A tryptophan on a loop near the N-terminus marks this binding site on the NIPSNAP family protein from Ramlibacter henchirensis. In the starting model, the second and third helices of a 63-residue minibinder gather around its ring, while the binder's tail reaches a group of aromatic side chains elsewhere on the target.

Target sequence: MRARPRARVDWPSRRCRVRRLVVGMGTENKLGANGMIFELKRYVAHDGKAEALQQRFADKTIPVFRRVGIDLVQCWTAPAEPGVFYYLVRFPDEAASKQAWAAFAADPDWKAAKEASEKDGPLLASQSTVRLEPTSFSPQHHG

Starting binder: EPASDEEILRRILRRIEEARARGRASASDVYDIVEEVLDDYPDALSEELQDRVFDIIAQFQEA

Predicted complex (target, then binder):
Amino acid sequence: MRARPRARVDWPSRRCRVRRLVVGMGTENKLGANGMIFELKRYVAHDGKAEALQQRFADKTIPVFRRVGIDLVQCWTAPAEPGVFYYLVRFPDEAASKQAWAAFAADPDWKAAKEASEKDGPLLASQSTVRLEPTSFSPQHHG
Amino acid sequence: EPASDEEILRRILRRIEEARARGRASASDVYDIVEEVLDDYPDALSEELQDRVFDIIAQFQEA
Repeated sequence: MRARPRARVDWPSRRCRVRRLVVGMGTENKLGANGMIFELKRYVAHDGKAEALQQRFADKTIPVFRRVGIDLVQCWTAPAEPGVFYYLVRFPDEAASKQAWAAFAADPDWKAAKEASEKDGPLLASQSTVRLEPTSFSPQHHG
Repeated sequence: EPASDEEILRRILRRIEEARARGRASASDVYDIVEEVLDDYPDALSEELQDRVFDIIAQFQEA
């Protein structure tokens, strides 16, 4: 017997309630987003896909980040590395990072955006992540 | 029978490998696999299993 449909966010939100906090908060200066850890992401687009990757990020990814509580600090291209896109996100701790990324993966707008943008194949050829923590001499802005 | 965390995790990983063999294993696909497997285990997951599952999803994450 199948019980009532189980809410798809139950297990991601069981310990932290990440989706509930994110959806309901909107403008709280991203409470708990005053970063203690950072993730520097490096995306390498497939040949000919760099513009599509950046357009998806601007039009689809950033709005979902805002909804699920992923604090985007900055994003960049690198003139010496054509087709490479960098961005930096921060979280209050590692548990918040894990929960926010799970909420991102579950987001229906993101799922639709990824599927639509990748009809002709994946946009990313590779990616990497570096976990970073501020030093005692870090400036107040993370740019 | 009550399943151990390790049994649940092995089932998740097997489903992920099957999806990967079909060429579809994004973080969103992995998240859906986790949800489907966990539907069979309505009891609370341990903190340790939840952390391991989050780590698995993160390996497939793309934005």

All structures and binding effects here are model predictions, and experiments might show something different. Each round alters the parent, the best design so far, and its changes carry forward only if the variant ranks higher.

## Round 1: Glu62Phe

Binder Glu62 forms a salt bridge with target Lys114, touches Leu124 and lies near the like-charged Glu118. What does Glu62Phe do?

Prediction: The variant ranks lower and is dropped. It cannot be placed reliably on the target, so its contacts are unknown. Losing the salt bridge may cost more than removing the repulsion gains.

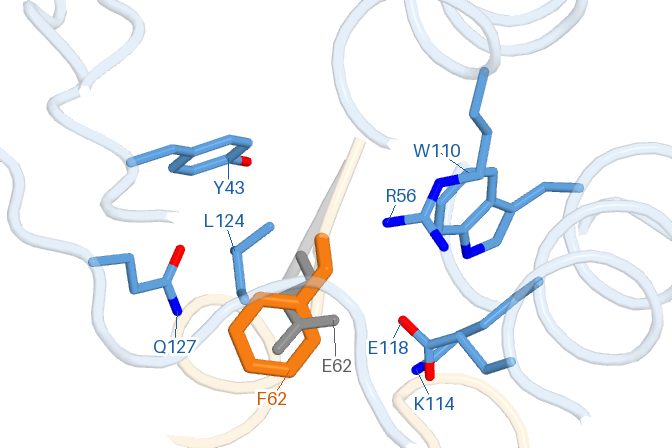
Glu62Phe, with the old side chain in gray, the new one in orange, and target residues including Lys114, Glu118 and Leu124 in blue. Here and below, any dashes link polar atoms that lie close in one sampled model; the description keeps to bonds found in a majority of the models.

## Round 2: Glu36Asn/Leu45Ile

Neither Glu36, in the binder's second helix, nor Leu45, in the following loop, keeps steady contact with the target. How does Glu36Asn/Leu45Ile fare?

Prediction: It ranks about level with the parent, which stays. The replacements do not engage the target either, which probably explains the tie.

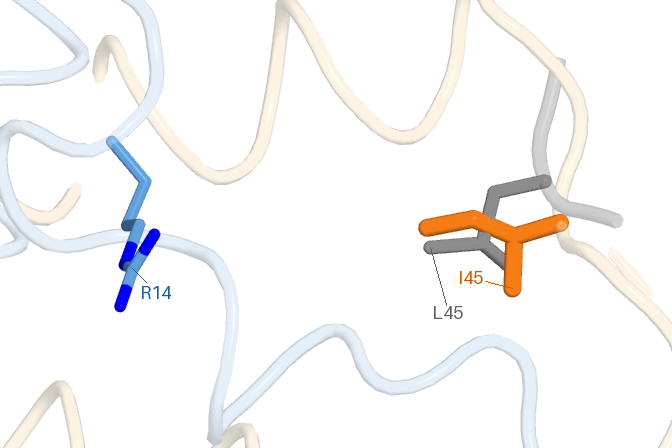
Leu45Ile, shown with target Arg14.

## Round 3: Gln50Tyr

Gln50, in the binder's third helix, only grazes target Trp11, Arg14 and Arg15. What follows from Gln50Tyr?

Prediction: The ranking hardly moves, and glutamine remains. The tyrosine rests against target Trp11 and Arg15, and binder Phe54 now meets that arginine too. These added contacts bring no evident benefit.

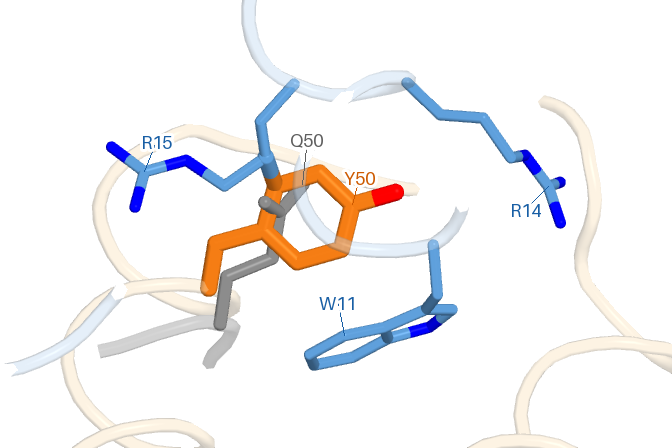
Gln50Tyr beside target Trp11, Arg14 and Arg15.

## Round 4: Tyr31Asp/Ala63Leu

Binder Tyr31, in the second helix, touches target Ala106. The binder's terminal Ala63 nestles among target Tyr43, Phe65 and Phe104, with backbone hydrogen bonds to target Tyr43 and Thr61. What is the effect of Tyr31Asp/Ala63Leu?

Prediction: The pair is predicted to diminish binding and is discarded. No dependable bound arrangement emerges. Leucine may crowd the aromatic pocket, or aspartate may remove useful packing, but the effects cannot be separated.

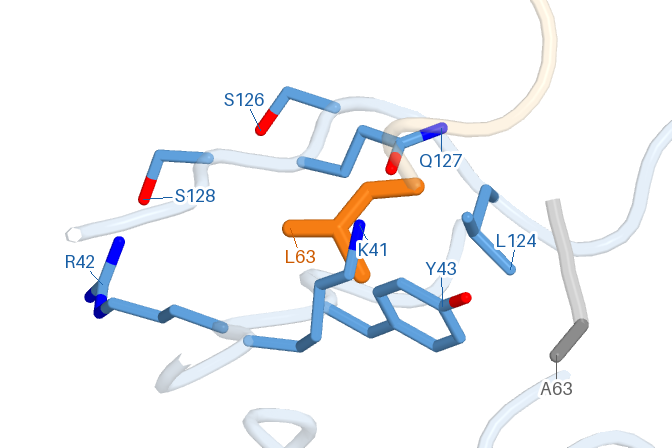
Ala63Leu laid onto the parent's pose, with target residues including Lys41, Tyr43 and Gln127.

## Round 5: Glu36Arg

Binder Glu36 has no regular partner on the target. What happens when Glu36Arg reverses its charge?

Prediction: Modelled binding is much the same, so the parent stands. The binder shifts, but arginine finds no partner either, suggesting that charge matters little here.

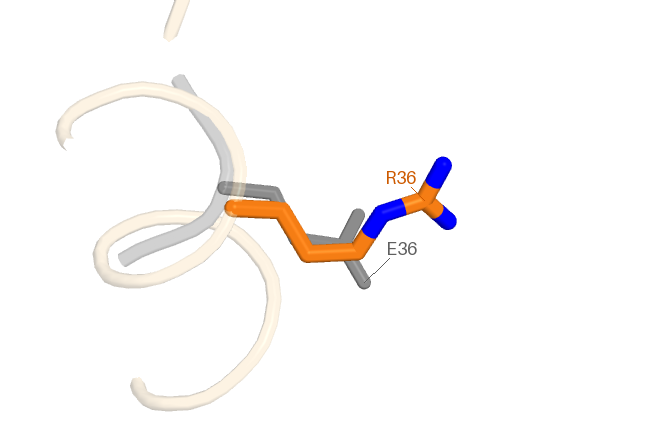
Glu36Arg, with no target residue near enough to draw.

## Round 6: Gln61Phe

In the binder's tail, Gln61 lies against target Trp101 and Phe104 and makes a backbone hydrogen bond to Gln127. How does Gln61Phe compare?

Prediction: This is a poorer predicted binder, and it is set aside. Its position on the target is uncertain. One possibility is that a rigid ring fits badly where a flexible chain could adapt.

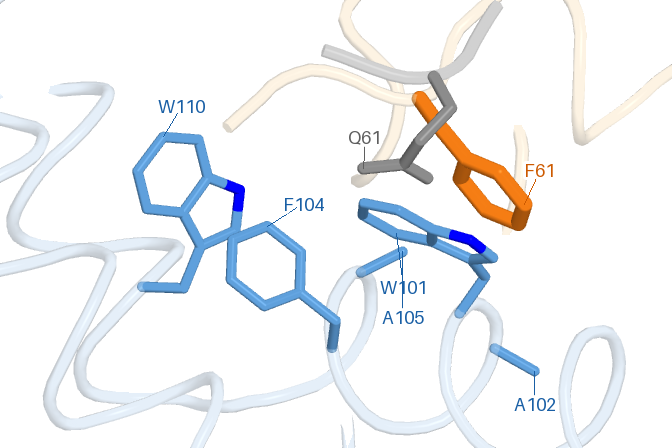
Gln61Phe with target Trp101, Phe104 and Trp110.

## Round 7: Leu38Glu

Leu38, in the binder's second helix, leans on target Trp11. What comes of Leu38Glu?

Prediction: The two designs rank alike, and leucine is retained. Glutamate gives up the tryptophan contact and just brushes target Ser13, while binder Glu35 gains a salt bridge to target Arg14. The loss and gain may cancel.

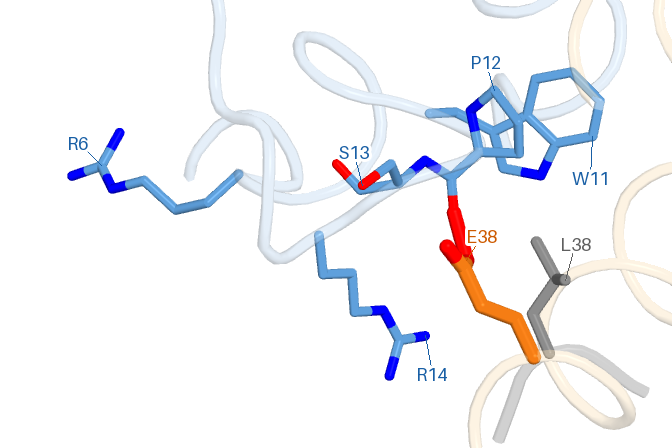
Leu38Glu near target Trp11, Ser13 and Arg14.

## Round 8: Glu47Lys

Glu47, in the binder's third helix, makes no lasting target contact. Where does Glu47Lys rank?

Prediction: It lands roughly even with the parent and is not kept. Lysine also stays clear of the target, so the reversed charge probably has little to act on.

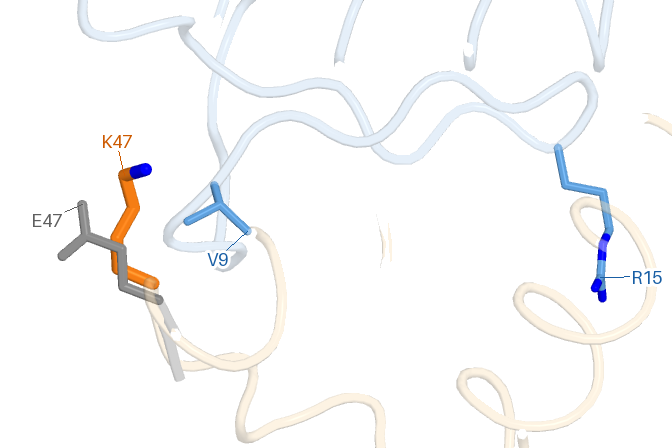
Glu47Lys, shown with target Val9 and Arg15.

## Round 9: Ala58Tyr

Ala58, further along the binder's third helix, also lacks a lasting target contact. What does Ala58Tyr do?

Prediction: It is predicted to boost binding greatly, and the variant becomes the parent. Tyrosine hydrogen-bonds to target Glu39 and lies against Glu39, Lys98 and Trp101. As the binder resettles, its Glu62 gains a salt bridge with target Arg56, and its Ala63 reaches target Trp101. The ring likely fills space that alanine left empty, while the hydroxyl finds a polar partner.

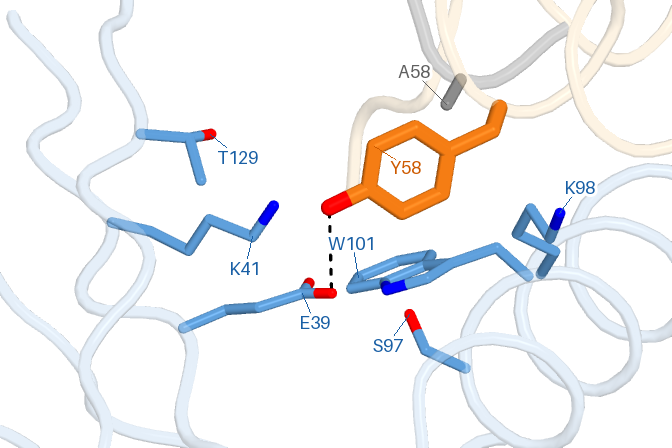
Ala58Tyr with target Glu39, Lys98 and Trp101.

## Round 10: Phe54Leu/Glu62Asp

Binder Phe54, in the third helix, contacts target Trp11, Lys98, Gln99 and Ala102. Binder Glu62 pairs with target Arg56 and Lys114, touches Leu124 and sits near Glu118. How does Phe54Leu/Glu62Asp fare?

Prediction: The variant ranks higher, and both changes carry forward. Leucine holds on to target Trp11 and Lys98, and aspartate keeps its predecessor's neighbours except Arg56. Binder Gln50 now rests on target Trp11, and binder Asp51 forms a salt bridge with target Lys98. Smaller side chains may let the helix seat better, though neither change can be credited alone.

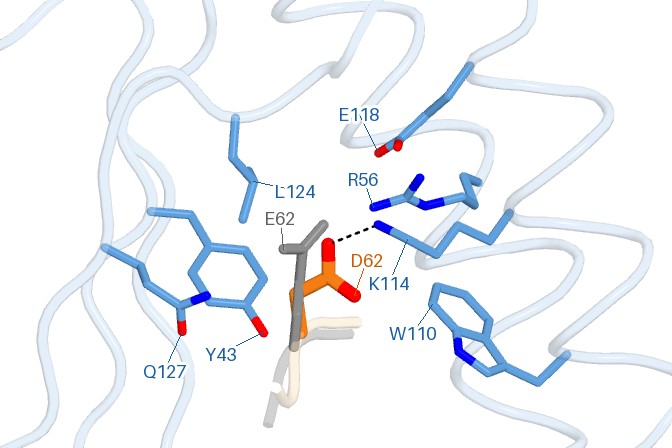
Glu62Asp among target Arg56, Lys114, Glu118 and Leu124.

## Round 11: Tyr58Ser

Binder Tyr58 hydrogen-bonds to target Glu39 and presses against it and Trp101. What happens with Tyr58Ser?

Prediction: The design ranks far lower, so tyrosine stays. Serine only skims target Trp101, and binder Ala63 loses touch with that ring. A hydroxyl apparently needs tyrosine's reach and bulk to be useful here.

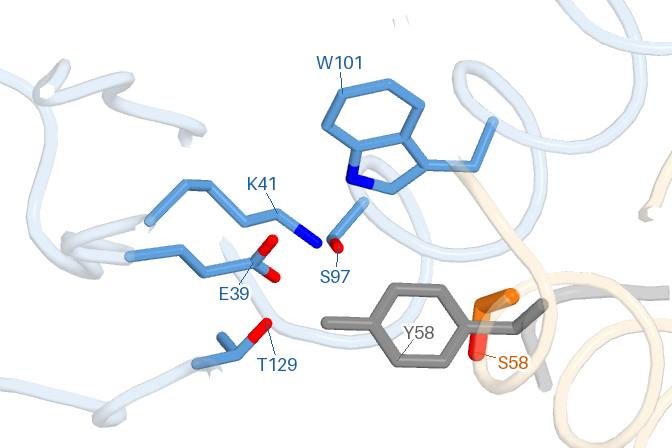
Tyr58Ser with target Glu39, Lys41 and Trp101.

## Round 12: Ala44Trp

Ala44, in a binder loop, makes glancing contact with target Arg15. What is the effect of Ala44Trp?

Prediction: Computed binding is essentially unchanged, and the parent remains. Tryptophan merely brushes target Arg17, so its bulk probably goes unused. The binder shifts, its Asp51 and Leu54 leaving target Lys98 and its Asp62 leaving target Leu124.

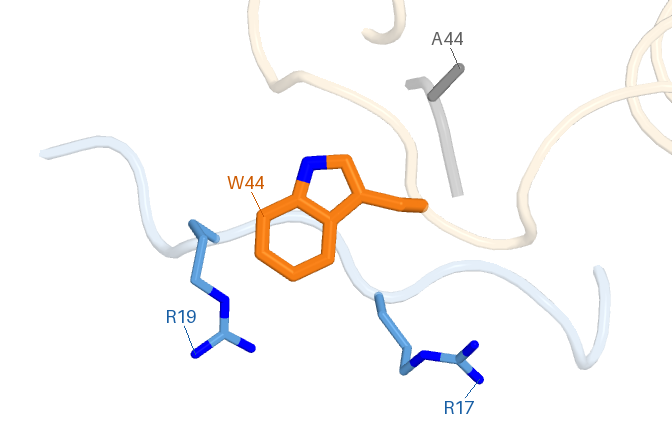
Ala44Trp with target Arg17 and Arg19, the parent laid onto the new pose.

## Round 13: Glu47Ala/Gln61Arg

Binder Glu47 has no steady target partner, while binder Gln61 touches target Trp101 and has a backbone hydrogen bond to Gln127. How does Glu47Ala/Gln61Arg compare?

Prediction: The result is a far poorer predicted binder and is rejected. Alanine stays out of contact. Arginine still touches target Trp101 and forms a salt bridge with Glu39, but its backbone bond moves to Lys41, whose positive charge lies close to its own.

In the shifted pose, binder Tyr31 and Tyr58 gain target Ala105 and Ser97, respectively, while binder Ser26, Gln50 and Asp51 lose target Lys114, Trp11 and Lys98. Repulsion and displacement by arginine seem the likelier cause, although that change is not tested alone.

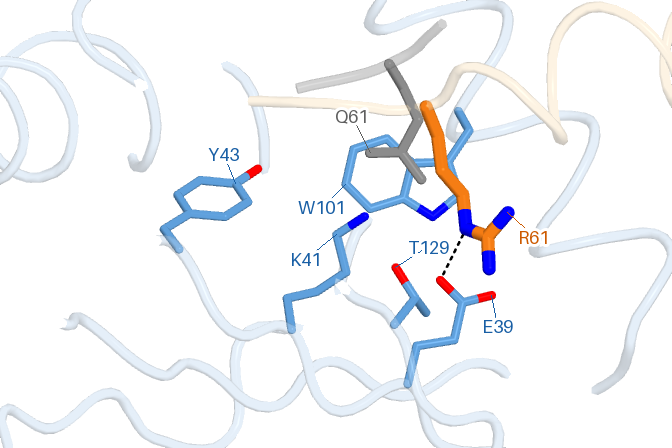
Gln61Arg near target Glu39, Lys41 and Trp101.

## Round 14: Gln50Glu/Gln61Met

Binder Gln50 rests on target Trp11, and binder Gln61 meets target Trp101 and Gln127. What comes of Gln50Glu/Gln61Met?

Prediction: The ranking holds about steady, and neither change is adopted. Glutamate trades target Trp11 for a salt bridge with Arg15. Methionine preserves the backbone bond to target Gln127 and touches Trp101 and Ala105, though binder Ala63 loses target Trp101. A flexible, neutral chain seems acceptable at position 61, unless the changes mask each other.

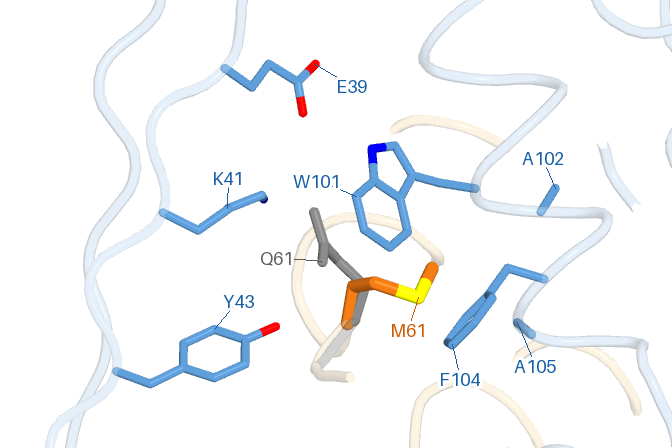
Gln61Met with target Trp101, Phe104 and Ala105.

## Round 15: Gln50Leu

The parent's Gln50 lies against target Trp11. Where does Gln50Leu rank?

Prediction: Leucine makes a better predicted binder, which becomes the parent. The pose adjusts, and the new side chain contacts target Val9 as well as Trp11. A compact hydrophobic group probably suits this patch, since neither tyrosine nor glutamate engages the valine.

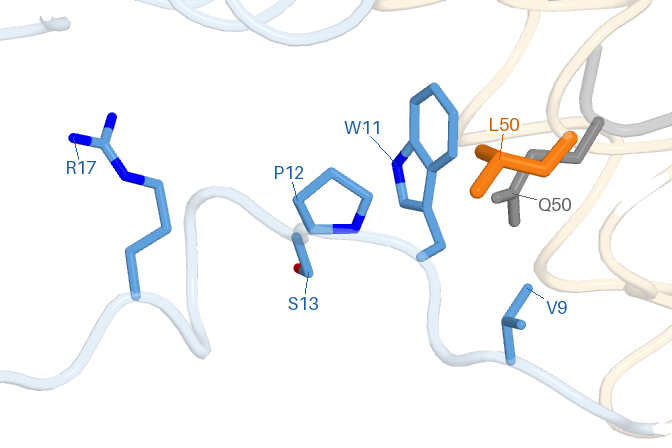
Gln50Leu beside target Val9, Trp11 and Pro12.

## Round 16: Ala63Gly

Binder Ala63 sits among target Tyr43, Phe65, Trp101 and Phe104, with backbone hydrogen bonds to target Tyr43 and Thr61. What does Ala63Gly do?

Prediction: It is predicted to diminish binding sharply, so alanine stays. Glycine retains only the backbone bond to target Tyr43. The binder moves, and its Tyr31 gains a hydrogen bond to target Trp11. Removing the methyl group likely both empties the pocket and loosens the tail.

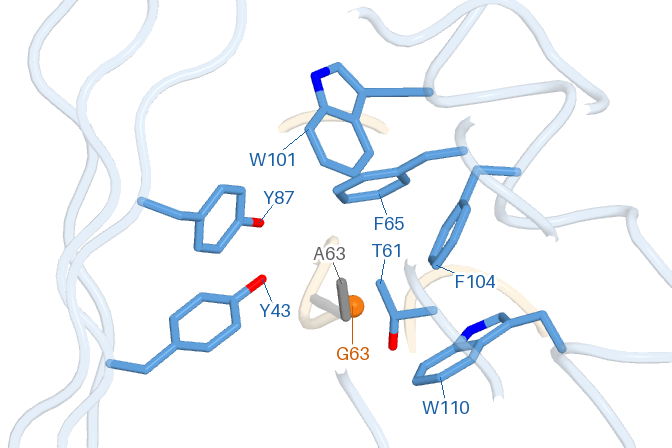
Ala63Gly among target Tyr43, Phe65, Trp101 and Phe104.

## The resulting design

The best design carries Gln50Leu/Phe54Leu/Ala58Tyr/Glu62Asp. It ranks far higher than the starting binder, and its interface is modelled with confidence.

Final binder: EPASDEEILRRILRRIEEARARGRASASDVYDIVEEVLDDYPDALSEELLDRVLDIIYQFQDA

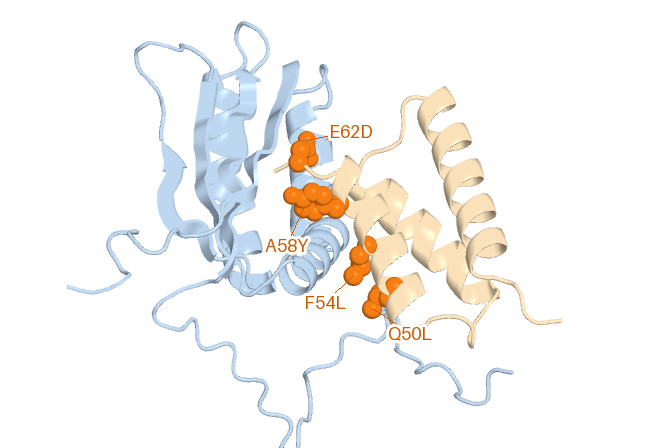
The whole final complex, with the target in pale blue, the binder in pale orange and the side chains that differ from the start as orange spheres.

## What this target wants

The predictions most strongly favor a close fit around target Trp101. Binder position 58 does best with tyrosine, which lies against that ring and reaches target Glu39. Position 63 does best with alanine, whose methyl group sits in the aromatic pocket.

At target Trp11, they favor leucine at binder position 50, which also meets target Val9. Binder Leu54 adjoins the same tryptophan, though its benefit is seen only together with Asp62. Acidic side chains complement the target's lysines, with binder Asp62 facing Lys114, Asp51 and Asp55 facing Lys98, and Asp32 facing Lys111. Of these acidic positions, only 62 is varied. Position 61 appears to suit a flexible, uncharged residue such as glutamine or methionine.

The predictions disfavor serine at 58, glycine at 63 and phenylalanine at 61 or 62. Arginine at 61 and leucine at 63 are suspect, as is aspartate at 31, though each is seen only in a pair. Changes at the peripheral binder positions 36, 44, 45 and 47 offer no predicted gain.